# A minibinder against the active-site face of a plant thioredoxin

The active-site face of a thioredoxin poses an awkward chemical problem. It offers no deep pocket, so a binder has to displace water from a shallow, partly hydrophobic surface while satisfying the exposed backbone and polar side chains alongside it. The target here was a thioredoxin domain-containing protein from Pentapetalae, and the binder was a 92-residue minibinder.

Target sequence: MEANLFNFVFAERSSPSTTTSSPQVLTFHSTAKWNAHFGALKETDKLMVIDFTATWCAPCKFMDPVIQDFAANYKDVEFIKIDVDELMEVSQAFQVQALPTFILIKKGKVVDRVVGVRKEELQRMIEKHTK

Starting binder: GKLVIPVPMPPVPQDKDPEVRRLWQEKMRIVLAGFRIDENGNPVVELSFEDVDELERELRAFPGAENYESLRSFKRVVEELRRALEEARRRQ

Here is the predicted structure of the unmutated complex.
Amino acid sequence: MEANLFNFVFAERSSPSTTTSSPQVLTFHSTAKWNAHFGALKETDKLMVIDFTATWCAPCKFMDPVIQDFAANYKDVEFIKIDVDELMEVSQAFQVQALPTFILIKKGKVVDRVVGVRKEELQRMIEKHTK
Amino acid sequence: GKLVIPVPMPPVPQDKDPEVRRLWQEKMRIVLAGFRIDENGNPVVELSFEDVDELERELRAFPGAENYESLRSFKRVVEELRRALEEARRRQ
Repeated sequence: MEANLFNFVFAERSSPSTTTSSPQVLTFHSTAKWNAHFGALKETDKLMVIDFTATWCAPCKFMDPVIQDFAANYKDVEFIKIDVDELMEVSQAFQVQALPTFILIKKGKVVDRVVGVRKEELQRMIEKHTK
Repeated sequence: GKLVIPVPMPPVPQDKDPEVRRLWQEKMRIVLAGFRIDENGNPVVELSFEDVDELERELRAFPGAENYESLRSFKRVVEELRRALEEARRRQ
């Protein structure tokens, strides 16, 4: 008799890019799924904020709870996290040269970017493009 | 001992060579290990001249390092770290 005990731990693991439209930080692990999502979202007026990050980047990790808080407060904004080592082609397409970098996009067009640990500036840029 | 300097802005490695990327990731993780927010809210790292000396030595020991864009970029980070440490020492 096998015991079917599954320990479900609340984990913030991202699923492959079939994420829902709920106000949360989305992640992508495939360029193809990213391209499909980006193509669909550019048909809307919704602001997209891309957080370019890496696992070795402690300053990027510091910004994680900041971005989670923004996602909770700015529900009309799509927050996305992209690992530059996993999706190097995407980071190159947006000309990301340093980390962390936050790129703001409307209708497929970059409208602003913020480089570094600059919480207040990022918040100002988000509000600028949602009002 | 260790000094407190502004956190370097880590560049994004462009090389696809797995060994070069692994070296990059290992060394940048070391550089950023002392990351914290200081009492004034500024992002900083704690590093020593010995830490930078080791990074410089390891970079010099890597064969053909000058042929990899990310290792040339890392060399510039290490130079920036040394300058920041020298500035921090002057302000003690």

All structures and outcomes below were computed rather than measured, so they are plausible but untested predictions.

In the starting model, a binder loop lay along the target, with Pro10 and Val12 making backbone hydrogen bonds to target Leu99 and Gln97, respectively. The binder's first helix gathered around target Trp56, and its second strand reached target Ala58, Pro59 and Phe62. Each step applied one or more replacements to the incumbent, the best design up to that point, and was judged against it.

## The scaffold and the polar rim

In step 1, putting L47I into the binder raised its predicted affinity for the target. Position 47 lay on the third strand, where neither leucine nor isoleucine kept any lasting hold on the target, so the contacts did not explain the gain. Beta-branched residues generally suit strands, and isoleucine may have steadied the fold. L47I was carried forward.

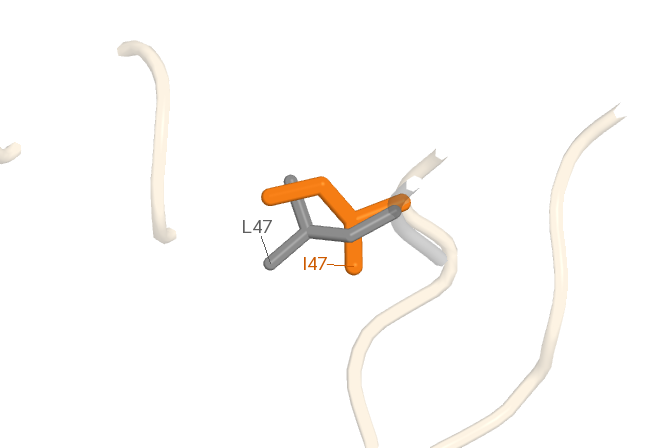
The binder's L47I replacement, with the old side chain gray and the new one orange; target residues, blue in close-ups, are too distant to be drawn here. Each close-up shows one of several predicted models, with close polar atoms joined by dashes; the text goes by what most predictions agree on, which may be fewer bonds.

Step 2, R29V, was a roughly affinity-neutral change in the modelled complex. Arg29, on the binder's first helix, had rested against target Trp56 and donated a hydrogen bond to target Thr55. Valine kept only the tryptophan contact, which suggested that the hydrogen bond was worth little. The incumbent stayed.

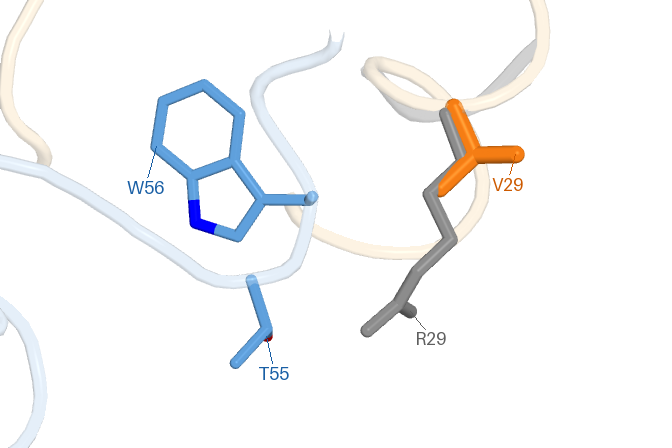
R29V on the binder, beside target Thr55 and Trp56.

With Q14R, in step 3, predicted binding was essentially untouched. The binder's loop residue Gln14 had been hydrogen-bonded to target Gln92, whereas arginine only grazed that residue and target Met88. Water competes well for polar groups at the edge of an interface, which may be why the loss was tolerated. Gln14 was retained.

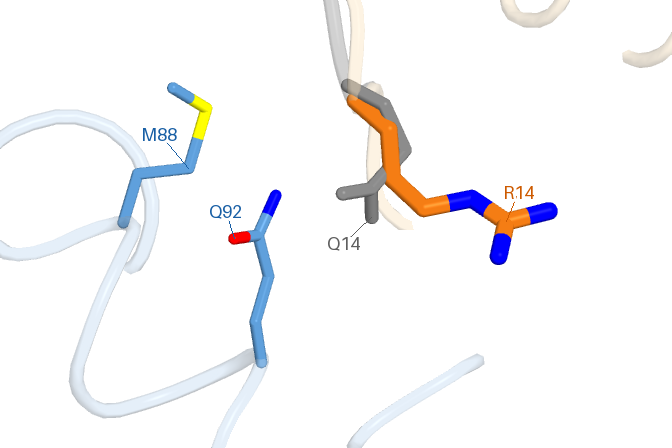
Q14R on the binder, with target Met88 and Gln92.

## The surface around target Trp56 and Pro59

When P10M was engineered into the binder in step 4, the target was predicted to find it a more or less unchanged partner. Like proline, methionine touched target Trp56 and preserved the loop's backbone bond to target Leu99. It also reached target Pro59, while binder Met9 slipped off target Val115. The exchange brought no clear benefit and was not kept.

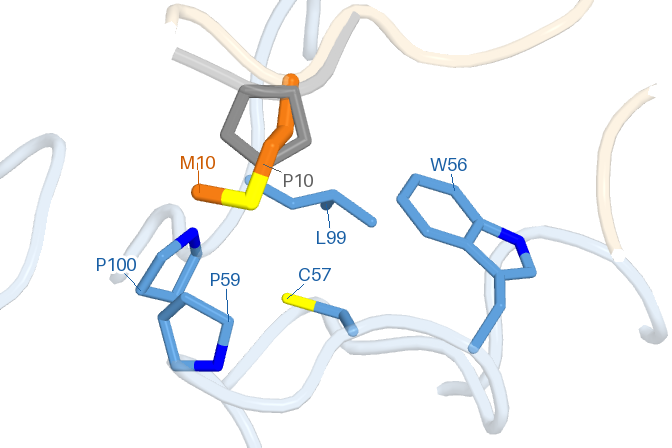
P10M on the binder, among target Trp56, Cys57, Pro59, Leu99 and Pro100.

P10W, in step 5, was expected to lower affinity sharply. The backbone bond to target Leu99 survived, but proline's contact with target Trp56 vanished, and the new indole found nothing to lie against. I would infer that a large, rigid ring could not settle into a space that flexible methionine had managed to use. The replacement was dropped.

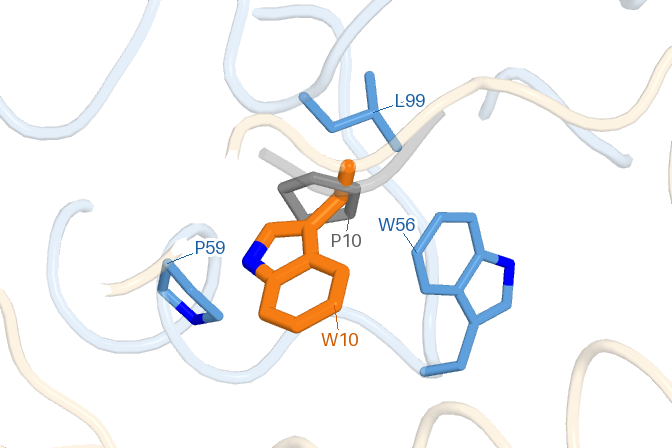
P10W on the binder, with target Trp56, Pro59 and Leu99.

In the L32M+P43V variant of step 6, the modelled association was weaker than in the incumbent. On the binder's first helix, Leu32 had spanned target Trp56 and Pro59, and methionine shifted to Ala58 and Pro59. On the third strand, valine met target Val117 just as Pro43 had. Either the altered helix contact or the loss of proline's rigidity could have been responsible, but the two were not separated. Neither replacement was kept.

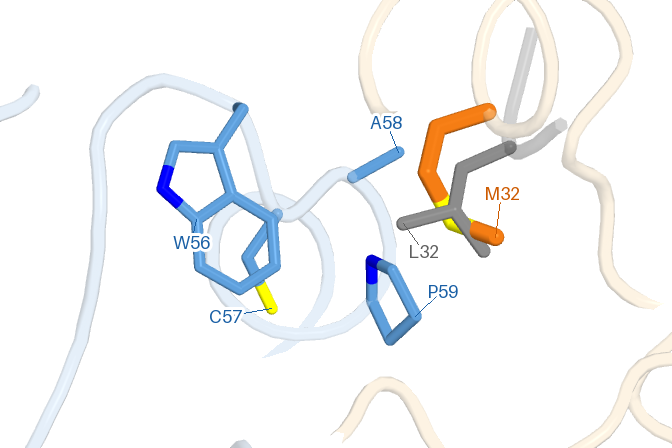
L32M on the binder, next to target Trp56, Cys57, Ala58 and Pro59.

When P10V+I30K went into the binder in step 7, computed affinity rose. Val10 kept proline's contact with target Trp56 and the backbone bond to target Leu99, and it also nestled against that leucine, although binder Met9 lost touch with target Val115. Position 30, on the first helix, had no persistent target contact as either isoleucine or lysine.

A compact, branched side chain plausibly suited the space between the target's tryptophan and leucine. However, lysine might also have helped the helix, so the credit belonged to the pair. Both joined L47I in the incumbent.

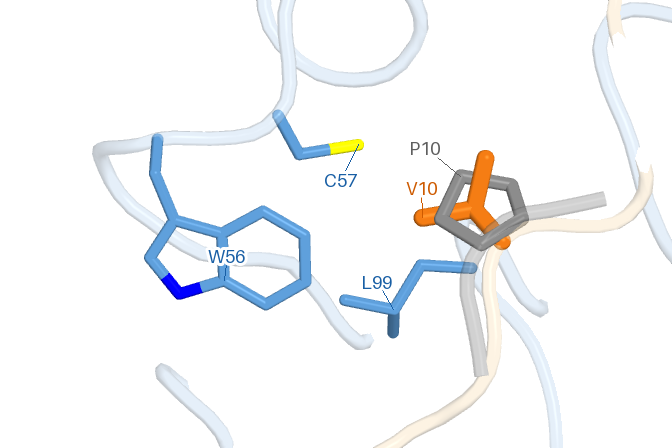
P10V on the binder, with target Trp56, Cys57 and Leu99.

## The flanks at target Phe62 and Asp85

Step 8, I37L, was modelled as close to affinity-neutral. Both isomers leaned on target Phe62 from the binder's second strand, so this hydrophobic contact seemed indifferent to where the side chain branched. Ile37 remained.

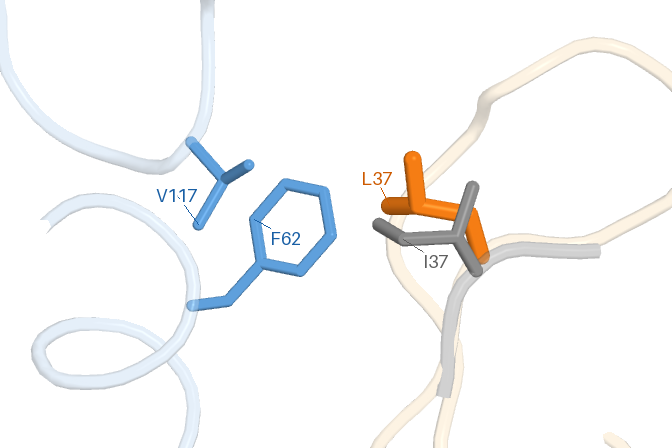
I37L on the binder, near target Phe62 and Val117.

The prediction for Q25S, in step 9, was that binding would probably be little altered. Gln25, on the binder's first helix, had touched target Trp56 and formed a hydrogen bond with target Asp85. Serine held the tryptophan contact but gave up the bond, while binder Arg21 gained a hydrogen bond to the backbone of target Val84. That may have compensated, or the original bond may have mattered little. The incumbent stood.

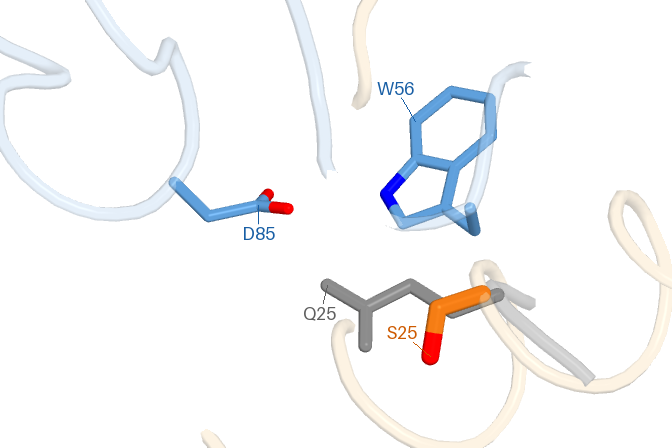
Q25S on the binder, with target Trp56 and Asp85.

F35N, in step 10, made the binder a looser partner in the model. From the second strand, Phe35 had covered target Ala58, Pro59 and Phe62. Asparagine still reached the alanine and phenylalanine but left the proline, which binder Val7 now touched. A small polar amide was presumably a poor substitute for a phenyl ring on so nonpolar a patch, and Phe35 was kept.

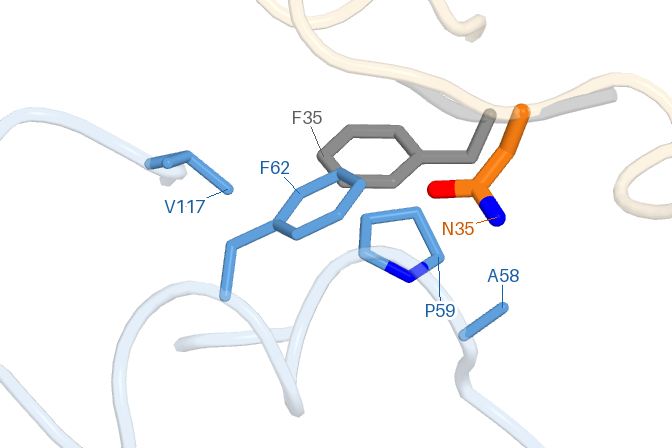
F35N on the binder, with target Ala58, Pro59, Phe62 and Val117.

Q14R+F35Y, in step 11, was expected to lower affinity. Binder Arg14 again traded the hydrogen bond to target Gln92 for a glancing approach to Met88 and Gln92. Tyr35 covered the same target residues as phenylalanine, but binder Pro43 came away from target Val117.

Because Q14R alone had been neutral, albeit in an earlier incumbent, suspicion fell mainly on the tyrosine. Its hydroxyl may have been costly to accommodate, consistent with a patch that had also disfavored asparagine. The pair was discarded.

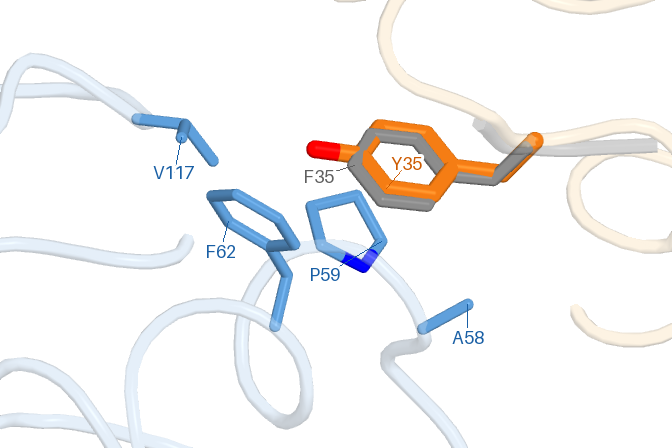
F35Y on the binder, alongside target Ala58, Pro59, Phe62 and Val117.

## The helix and loop facing target Trp56

In the R29F variant of step 12, predicted binding was about as strong as in the incumbent. Phenylalanine lay against target Trp56 as binder Arg29 had, and in this incumbent the arginine had no bond to target Thr55 to lose. An aromatic ring apparently offered nothing extra, and it was not adopted.

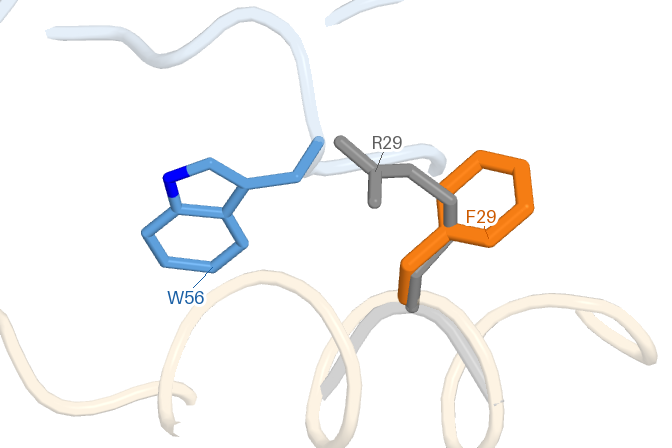
R29F on the binder, beside target Trp56.

When R29K was introduced in step 13, computed affinity held about level. Lysine kept the positive charge but only brushed target Trp56, where arginine had made fuller contact. Taken with valine and phenylalanine, this suggested that binder position 29 was peripheral and permissive. Arg29 stayed.

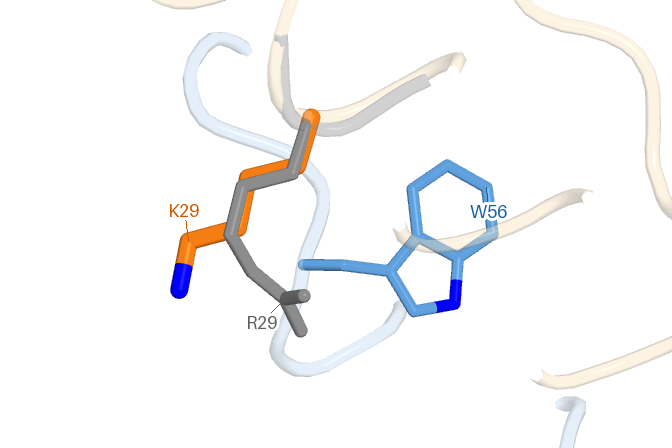
R29K on the binder, with target Trp56.

Step 14, W24F, was an affinity-enhancing change in the predicted complex. Both the old and the new ring met target Trp56 from the binder's first helix, so the contacts alone did not account for the difference. The smaller phenyl ring may have fitted more comfortably against the target's indole. W24F became part of the incumbent.

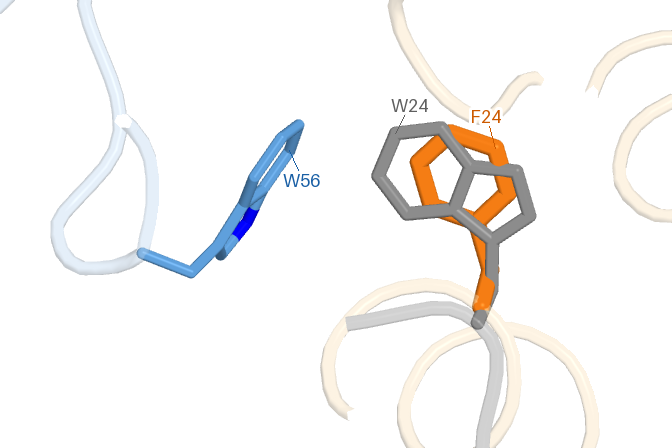
W24F on the binder, next to target Trp56.

With V10L+L32F, in step 15, binding was predicted to be compromised. In the binder's loop, Leu10 kept both the packing and the backbone bond with target Leu99, but exchanged valine's contact with target Trp56 for one with Pro59. On the helix, Leu32 by now touched only target Pro59, and phenylalanine added Ala58. Elsewhere, binder Val7 met target Pro59, binder Arg21 settled against target Asp85, and binder Arg29 bonded to target Thr55.

The added contacts did not translate into a better design. The departure of position 10 from the target's tryptophan recalled P10W, although crowding by Phe32 was also possible. Neither replacement went forward.

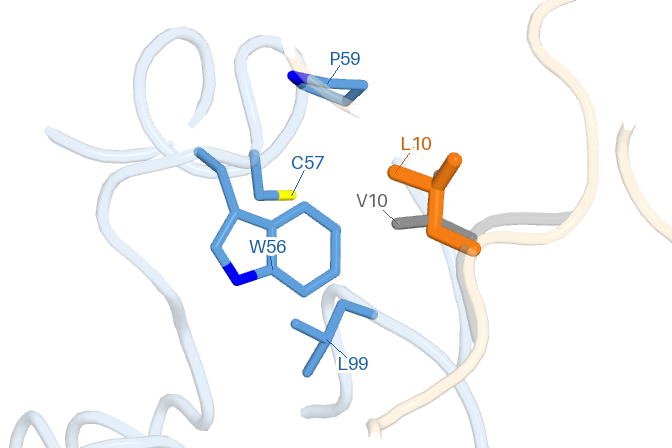
V10L on the binder, among target Trp56, Cys57, Pro59 and Leu99.

Q25N, in step 16, left the binder a nearly unchanged partner in the model. Asparagine preserved glutamine's contact with target Trp56 and its bond to target Asp85, and added a hydrogen bond to the tryptophan. Binder Arg21 gained a bond to the backbone of target Val84, while target Trp56 picked up binder Leu32 and lost binder Pro13. As with serine, rearranging these polar contacts seemed to count for little, and Gln25 was retained.

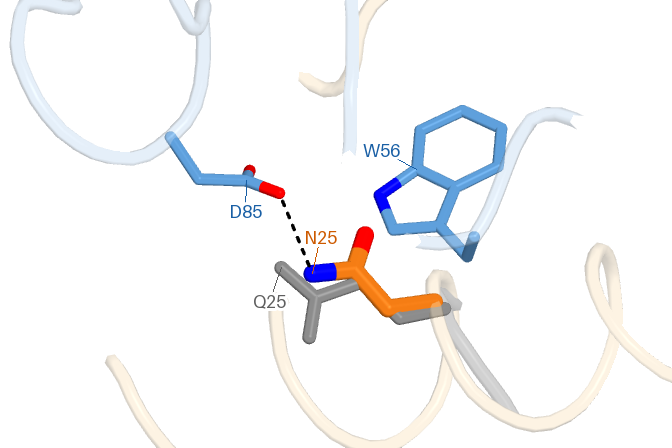
Q25N on the binder, with target Trp56 and Asp85.

## The interface as a whole

The best design overall carried P10V+W24F+I30K+L47I. It was predicted to be a far better binder than the starting design, and its interface was modelled with confidence.

Final binder: GKLVIPVPMVPVPQDKDPEVRRLFQEKMRKVLAGFRIDENGNPVVEISFEDVDELERELRAFPGAENYESLRSFKRVVEELRRALEEARRRQ

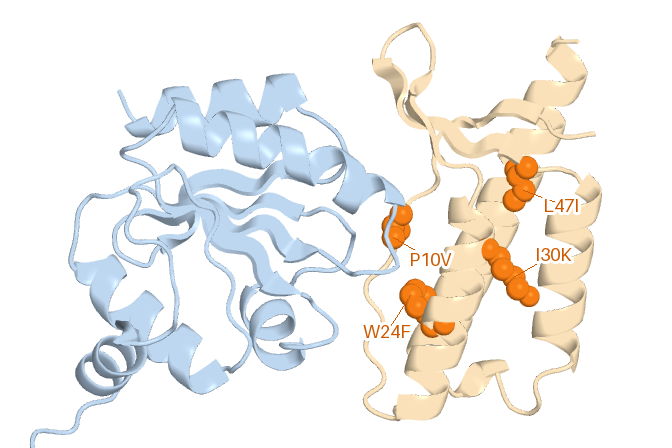
The whole final complex, with the target pale blue, the binder pale orange and the side chains that differ from the start as orange spheres.

The predictions favored a binder that paired its loop backbone with target Gln97 and Leu99 and surrounded target Trp56 with nonpolar surface. In the loop, that meant Val12 and a compact hydrophobic residue at position 10, with valine in the best design. On the helix, phenylalanine was preferred to tryptophan at position 24, with Met28 also against the target's indole and Leu32 against target Pro59. The neighboring patch favored a nonpolar ring at binder position 35 and accepted either isoleucine or leucine at 37. Binder Val12, Met28 and Arg21, which formed a salt bridge with target Asp85, were never replaced, so their importance rested on the structure alone.

Binder positions 14, 25 and 29 tolerated each single replacement tried, whereas Ile47, away from the target, was favored. The predictions argued against tryptophan at position 10 and polar groups at 35. Less certainly, since these came only in pairs, they also argued against leucine at 10, methionine or phenylalanine at 32, and valine at 43. On this surface, the fit of the hydrophobic side chains appeared to matter more than extra bulk or extra hydrogen bonds at the rim.